Q: The target is a bacterial WYL domain-containing protein: MLPNTIQLISQAIKEKRCIAVRYHDQRQIRVVEPHAVYTDERGELVMDGYQTRGHSASGRPPPFWRPFRMSKITAVSVLKETFQPRVAEGFSANRLKYRSGLVAIVQDSQPAFAYVYPAQTTEIGPHLPDGLRR

The starting design is an antibody Fv: VH: QVQLVQSGAEVKKPGASVKVSCKASGYTFLDYWMHWVRQAPGQGLEWMGRILPIYNLTKYAPRLQDRVTMTRDTSTSTVYMELSSLRSEDTAVYYCARGLRFFTYDNTDLDYWGQGTTVTVSS VL: DVVMTQSPLSLPVTLGQPASISCKSSQSLQDDEGINFLNWFQQRPGQSPRRLIYKASNRSSGVPDRFSGSGSGTDFTLKISRVEAEDVGVYYCMQDDKAPFTFGQGTRLEIK

A model of the two together, with the target as the first chain:
């Protein structure tokens, strides 16, 4: 049985749609680009999200990366707004944390553009996303 | 009632493989991690790895990752641990133990244990 | 790997007297919410391990009140307020914070 939250976030990852989430003990909404769902070293589900709008407990203004513990997401809605994988901002499907325990990850529809951006983007690694390997 | 019932004792020669089964009942098999832990005679406990049946996800102890394989059969609610290239130091009691329920995490790791399976490796 | 160190390794105790077992980890087991991923197990002679304590201080269902766990970070303690004959066995601490999960060496509790 898959909890509704996992189903909605996995759908949003597949469709590259933004989500609105309520997180932890906070009532305010965050708008997030969900990139991956995976299990951490404890075996807990984590979503790697690029937060573009909304609340930040630290006061740090979006956008930023944040690992969201899936059990702490108290409400989720899939939005009409879409996104492209944030490769220039450091996303790579080849990160070690995604090698074991991966549940869902964004697929890049145009890998040549994602990987030929100027070298000034130091977070673009030598690896291609797994779904784009040939 | 949660039960983990393991296959019977095995005697093996060095270089062979062993496959131990653990049949789960009394809970939603797909939702919980299953761990394997072994104990050599007169020694402590060593974690070998875990499997999550719903996604067939595995994590192995680095010391064993080249020799251990964990699988499951969802139709029989059974997990398997296979250890290859056996050595005399692999002589141990092998336990399965139930782990966290994925997502909800409304339990805690290693809350129920199988009865153990003795594997003896001798020439 | 996180190294778990127990002391003492052998613990003879008089019936009805308290017992205390120390467990130290090579790195903190505490997360950003203050939860400590430390467990205590009891293994009676000839039996499978049984979890007594989880998250450092919570008793598992069916575990008598005489067992208690305490500590945080890297230093943890299991206490038995009054040892009974059925408490004979080996006690292990275990961390479930980082894979591979690791156990202490064990503490053998015996009645004098």
């Amino acid at each position: 049985m898959l909890p509704n939250t996992i189903q909605l976030i996995s759908q949003a990852i597949k469709e590259k749609r933004c989500i609105a989430v309520r997180y932890h003990d906070q009532r305010q909404i965050r708008v997030v680009e969900p990139h991956a769902v995976y299990t951490d070293e404890r075996g807990e589900l984590v979503m790697d999200g690029y937060q573009t709008r909304g609340h930040s407990a630290s006061g740090r203004p979006p956008p930023f990366w944040r690992p969201f513990r899936m059990s702490k997401i108290t409400a989720v809605s899939v939005l009409k707004e879409t996104f492209q994988p944030r490769v220039a901002e450091g996303f790579s499907a080849n990160r070690l944390k995604y090698r074991s325990g991966l549940v869902a990850i964004v697929q890049d529809s145009q890998p040549a553009f994602a990987y030929v951006y100027p070298a000034q983007t130091t977070e673009i690694g030598p690896h291609l996303p797994d779904g784009l390997r040939r | 009632q949660v039960q983990l019932v393991q296959s019977g004792a095995e005697v093996k020669k060095p270089g062979a493989s062993v496959k131990v089964s653990c049949k789960a009942s009394g809970y939603t098999f797909l939702d919980y991690w299953m761990h394997w832990v072994r104990q050599a005679p007169g020694q402590g406990l060593e974690w070998m790895g875990r499997i999550l049946p719903i996604y067939n996800l595995t994590k192995y102890a680095p010391r064993l990752q080249d020799r251990v394989t964990m699988t499951r059969d969802t139709s029989t609610s059974t997990v398997y641990m296979e250890l290859s290239s056996l050595r005399s130091e692999d002589t141990a009691v092998y336990y399965c133990a139930r782990g966290l329920r994925f997502f909800t995490y409304d339990n805690t790791d290693l809350d129920y244990w199988g009865q153990g399976t003795t594997v003896t490796v001798s020439s | 790997d996180v190294v778990m160190t127990q002391s003492p390794l052998s613990l003879p105790v008089t019936l009805g007297q308290p017992a205390s077992i120390s467990c130290k980890s090579s790195q903190s087991l505490q997360d950003d919410e203050g939860i400590n991923f430390l467990n205590w197990f009891q293994q009676r002679p000839g039996q499978s391990p049984r979890r007594l304590i989880y998250k450092a201080s919570n008793r598992s269902s069916g575990v008598p009140d005489r067992f208690s766990g305490s500590g945080s970070g890297t230093d943890f303690t299991l206490k038995i307020s009054r040892v009974e004959a059925e408490d004979v066995g080996v006690y292990y601490c275990m961390q479930d914070d980082k894979a591979p999960f690791t156990f202490g060496q064990g503490t053998r509790l015996e009645i004098k």

How does it sit on the target?

A: All structures and outcomes here are computed predictions, not measurements. HC and LC mark the binder's heavy and light chains, each numbered sequentially.

HC Ile54, Tyr55, Phe102 and Phe103 cover a hydrophobic patch that includes target Leu2, Ile6 and Leu45. HC Trp33, Arg50 and Tyr105 hydrogen-bond to the target backbone between Glu41 and Leu45. Acidic LC residues pair with target Arg42, Arg69 and Lys72.

Q: The first candidate is HC K59Y + HC Y105N. HC Lys59 grazes target Ser100, while HC Tyr105 lies against target Glu44 and Ser71 and bonds to the Gly43 and Leu45 backbone. Does binding go down?

A: Yes, predicted binding drops sharply, and no reliable pose emerges. This pair alone cannot show which swap is responsible.

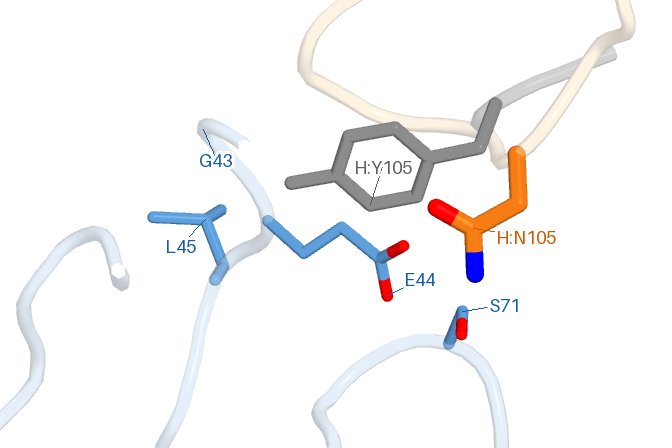
HC Y105N is overlaid on the earlier pose near target Gly43, Glu44, Leu45 and Ser71, with the old side chain gray, the new one orange and the target blue. In every panel, a dashed line is a polar contact in that particular model; the discussion ignores those that don't recur across predictions.

Q: HC K59H + LC F37D replaces that lysine and the ring resting on target Arg42. Is the target held more firmly?

A: No, far less firmly in the prediction, which cannot place the binder with confidence. Aspartate might complement arginine's charge, but it lacks the ring's flat surface. Either swap could account for the loss.

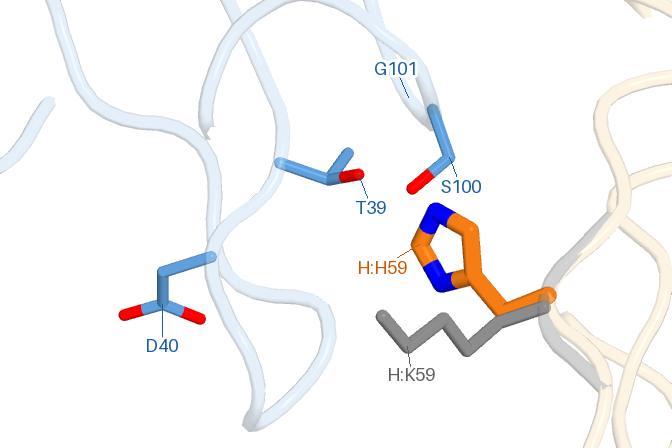
HC K59H is overlaid on the earlier pose near target Thr39, Asp40, Ser100 and Gly101.

Q: HC Phe103 contacts target Pro3, Thr5, Ile6, Leu45 and Met70, and LC Asp97 forms a salt bridge with target Arg42. Does HC F103I + LC D97Y make a weaker binder?

A: Yes, it is predicted to be much weaker, with no dependable pose. Shrinking a well-surrounded side chain and removing a charge pair could both hurt, though their shares are unknown.

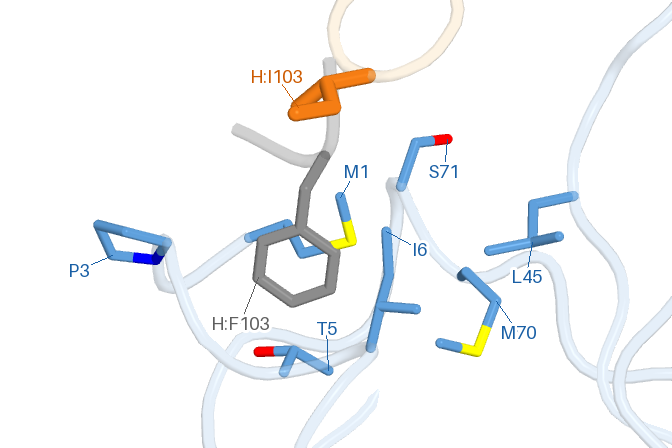
HC F103I is shown with target Pro3, Thr5, Ile6, Leu45 and Met70.

Q: HC R101S + HC F103K changes the same phenylalanine and an arginine with no lasting target contact. What's the likely effect?

A: A predicted loss in binding. HC Ser101 makes no steady contact either, and HC Lys103 reaches only target Met1. HC Tyr55 also loses target Leu2, and HC Tyr105 its bond to target Leu45. A charge probably suits this hydrophobic patch poorly, although the lysine is not tested alone.

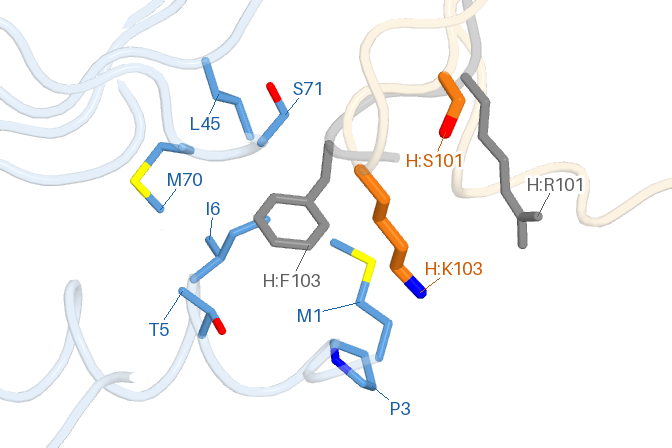
HC R101S + HC F103K is shown with target Met1, Pro3, Ile6 and Leu45.

Q: HC Tyr55 lies against target Leu2 and Val103. How would you characterise HC Y55F?

A: Favourable: modelled binding improves, and this becomes the best design so far. The ring keeps both contacts. Its partners are nonpolar, so dropping the hydroxyl plausibly avoids the cost of taking a polar group out of water.

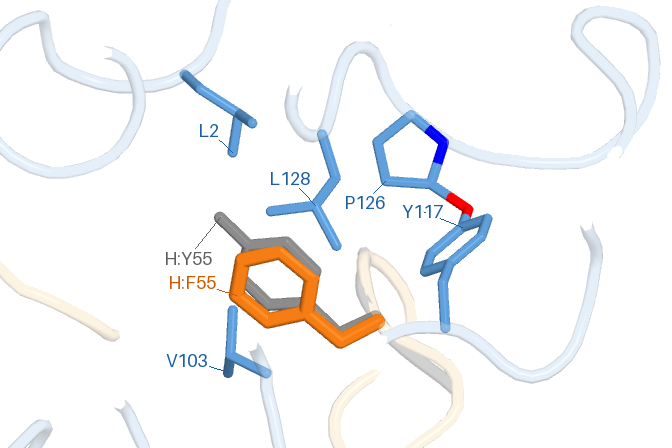
HC Y55F is shown near target Leu2 and Val103, with the old binder overlaid on the new pose.

Q: With that carried forward, LC D31Y + LC F37E replaces an aspartate that brushes target Arg42 and the ring that rests on it. Does binding fall?

A: Yes, computed binding falls steeply, leaving no trustworthy pose. Both candidates with an acid at LC 37 fare badly, which hints that the ring matters, but each carries a second swap.

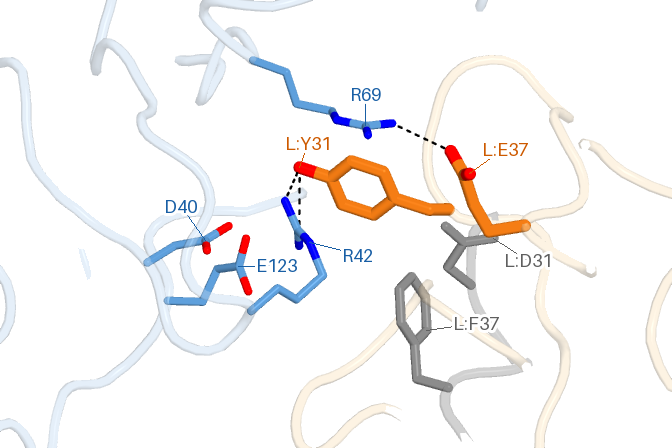
LC D31Y + LC F37E is shown with target Asp40, Arg42 and Arg69.

Q: LC F37Y alone keeps a ring beside target Arg42. Is the grip firmer than in the best design so far?

A: No, it is predicted to be about as firm, so the swap is set aside. The tyrosine still leans on target Arg42, and LC Asp31 gains a salt bridge to target Arg69 without evident benefit. The hydroxyl seems tolerated in these polar surroundings.

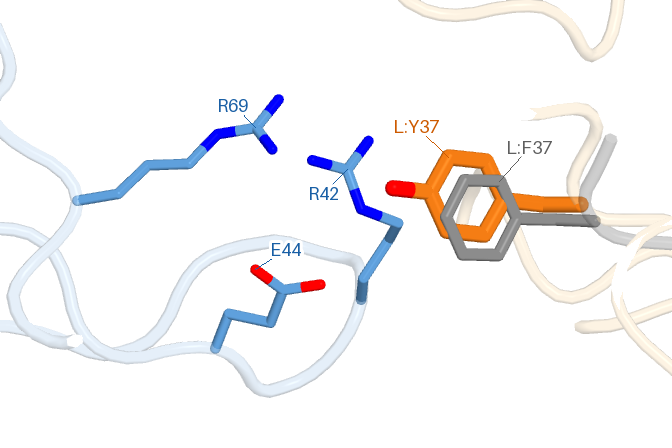
LC F37Y is shown with target Arg42, Glu44 and Arg69.

Q: HC Lys59 only skims target Ser100. Does HC K59H by itself weaken the binder?

A: Yes, it is predicted to be far weaker, with no convincing pose. So slight a contact does not explain this. The lysine's charge or reach may matter indirectly, and its loss could be enough to explain both earlier candidates that replace it.

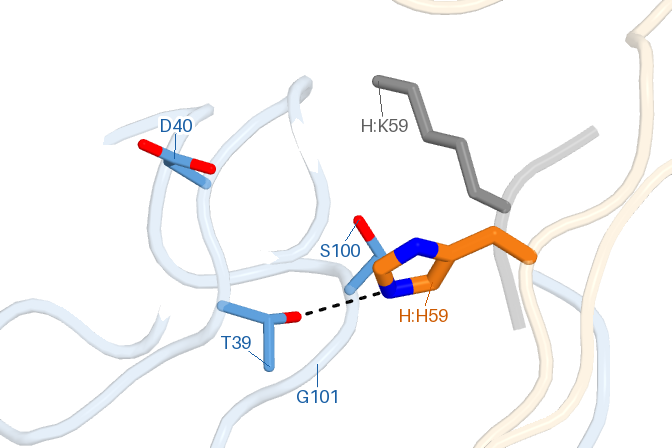
HC K59H is shown with target Thr39, Asp40, Ser100 and Gly101.

Q: HC Arg50 now bonds to the backbone of target Asp40 and Glu41. LC Glu33 hydrogen-bonds to target His24 and pairs with Lys72. What is likely from HC R50Y + LC E33W?

A: A large predicted loss of binding, with the pose unresolved. Bulky aromatics probably cannot reproduce arginine's multiple hydrogen bonds or glutamate's charge, but the two effects cannot be separated.

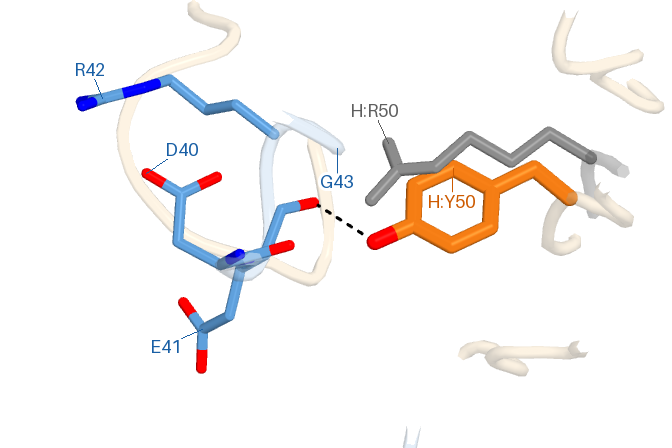
HC R50Y is shown with target Asp40, Glu41, Arg42 and Gly43.

Q: Characterise HC Y105K + LC F37Y. HC Tyr105 touches target Glu44 and Ser71 and bonds to the Leu45 backbone, while LC Phe37 meets target Arg42.

A: Neutral: expected binding is about the same, and the pair is not kept. LC Tyr37 retains its contact, HC Lys105 sits near the like charge of target Lys72, and HC Phe103 loses target Met70. Since LC F37Y alone is also neutral, HC Tyr105 seems less important than its contacts suggest.

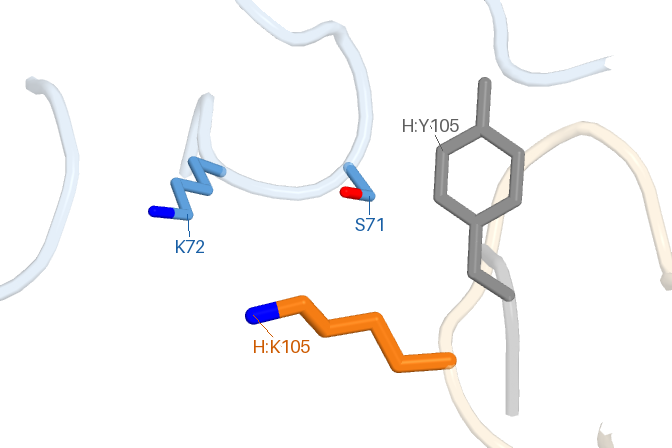
HC Y105K is shown near target Ser71 and Lys72, with the old binder overlaid on the new pose.

Q: HC Phe102 sits against target Ile6 and Leu45. Does binding go down with HC F102V + LC F37Y, which again alters the ring on target Arg42?

A: No, predicted binding goes up instead, and both swaps are carried forward. HC Val102 touches only target Leu45, and LC Tyr37 stays on target Arg42. HC Phe55 gains target Leu45, although it and HC Ile54 lose target Leu2, and HC Phe103 loses target Met70.

The neutral result for LC F37Y points to the valine, alone or in combination. A smaller side chain may let its neighbours settle around target Leu45.

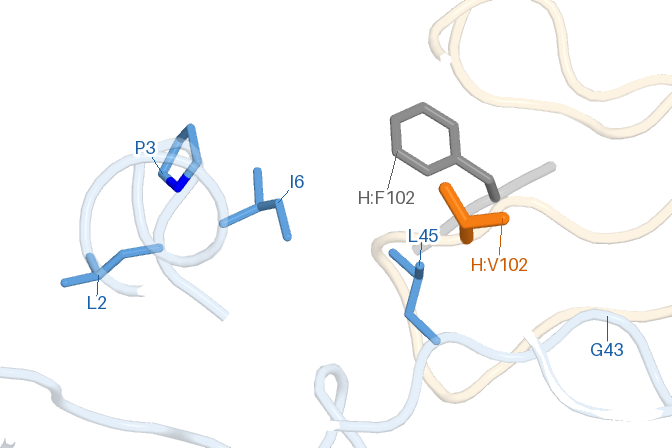
HC F102V is shown with target Leu2, Pro3, Ile6 and Leu45.

Q: In this design HC Tyr105 merely grazes target Ser71. Does HC Y105D hold the target more firmly?

A: No, about as firmly by prediction, so it is not kept. The aspartate forms a salt bridge with target Lys72, and LC Phe101 gains contact with target Arg42. The new charge pair may only repay the cost of shedding water.

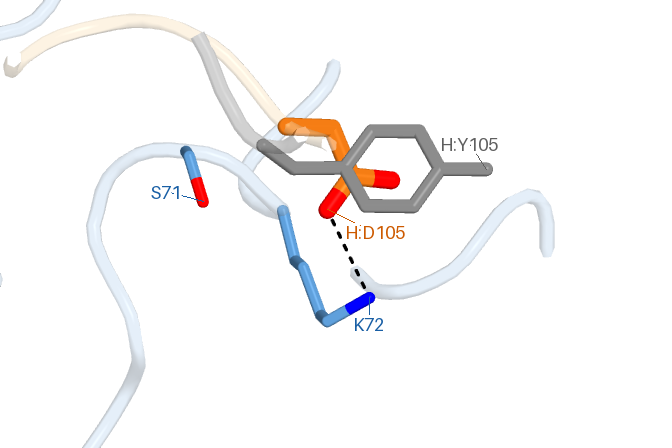
HC Y105D is shown with target Ser71 and Lys72.

Q: LC Asp31 now has a salt bridge to target Arg69. Does LC D31W make a weaker binder?

A: Yes, it is modelled as weaker. The tryptophan contacts target Arg42, Leu132, Arg133 and Arg134, and the pose moves. Target Arg42 gains contact with HC Leu100 and trades its salt bridge with LC Asp97 for a salt bridge and backbone hydrogen bond with LC Asp96. The added contacts apparently do not make up for the disrupted charge pairs.

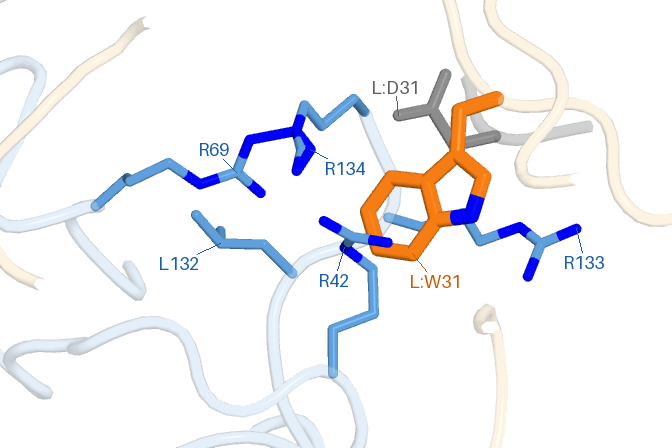
LC D31W is shown with target Arg42, Arg69, Leu132, Arg133 and Arg134.

Q: HC Leu57 rests on target Gly101, and HC Tyr105 still grazes target Ser71. What's the likely effect of HC L57I + HC Y105K?

A: A predicted gain in binding, so both are kept. Each new residue keeps its predecessor's contact, while HC Ile54 and Phe55 regain target Leu2. Isoleucine's branching near the backbone may help position that loop, but neither swap is tested alone.

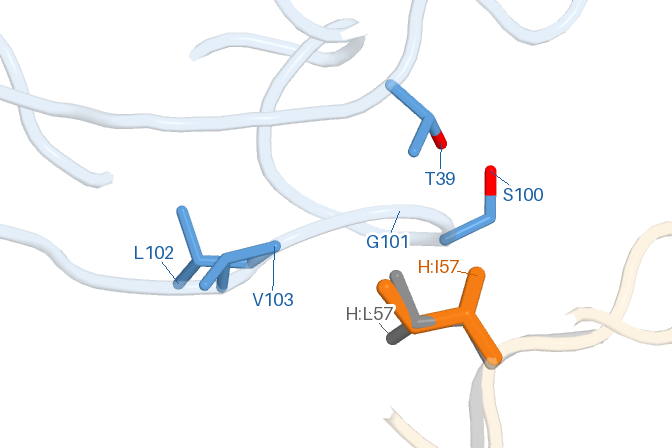
HC L57I is shown with target Thr39, Ser100, Gly101 and Val103.

Q: HC Leu100 lies against target Gly43. How would you characterise HC L100Y?

A: Unfavourable: computed binding suffers. The tyrosine contacts target Arg42 instead, suggesting that its ring is too large for the close fit against glycine.

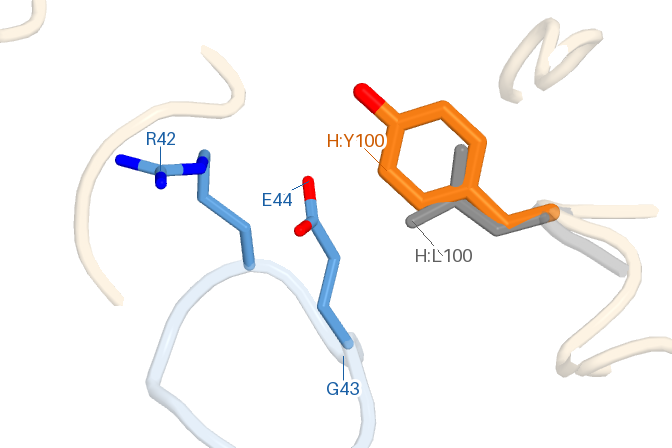
HC L100Y is shown with target Arg42, Gly43 and Glu44.

Q: Which design comes out best overall?

A: The one carrying HC Y55F + HC L57I + HC F102V + HC Y105K + LC F37Y, which is predicted to bind far better than the start. Its sequence is: VH: QVQLVQSGAEVKKPGASVKVSCKASGYTFLDYWMHWVRQAPGQGLEWMGRILPIFNITKYAPRLQDRVTMTRDTSTSTVYMELSSLRSEDTAVYYCARGLRVFTKDNTDLDYWGQGTTVTVSS VL: DVVMTQSPLSLPVTLGQPASISCKSSQSLQDDEGINYLNWFQQRPGQSPRRLIYKASNRSSGVPDRFSGSGSGTDFTLKISRVEAEDVGVYYCMQDDKAPFTFGQGTRLEIK

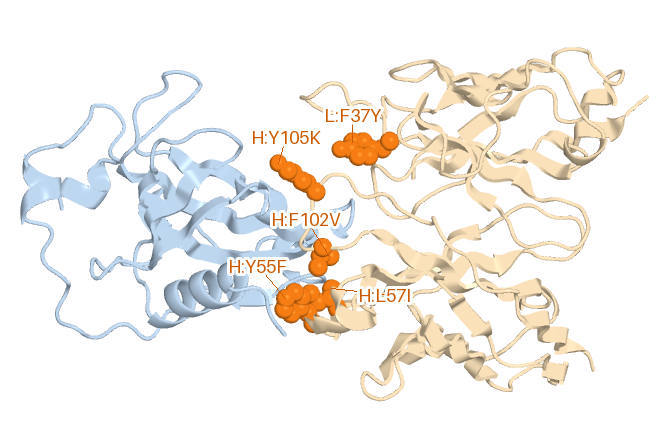
The final complex is shown with the target pale blue, the binder pale orange and the side chains that differ from the start as orange spheres.

Q: What does this target want from a binder?

A: The predictions favour well-fitted nonpolar side chains over target Leu2, Pro3, Ile6, Leu45 and Val103: phenylalanine at HC 55 and 103, isoleucine at HC 54 and the smaller valine at HC 102. Aliphatic HC Ile57 and Leu100 suit target Gly101 and Gly43, respectively.

Along target Asp40 to Gly43, they favour keeping the hydrogen bonds from HC Trp33, HC Arg50 and the LC Ala99 backbone. Target Arg42 takes a ring at LC 37 and an acid at LC 97, and target Lys72 pairs with LC Glu33. HC Lys59 is worth keeping despite its slight contact, whereas HC 105 tolerates either charge.

They disfavour large aromatics at HC 100 and LC 31 and, on the weaker evidence of paired swaps, a charge at HC 103 or an acid at LC 37.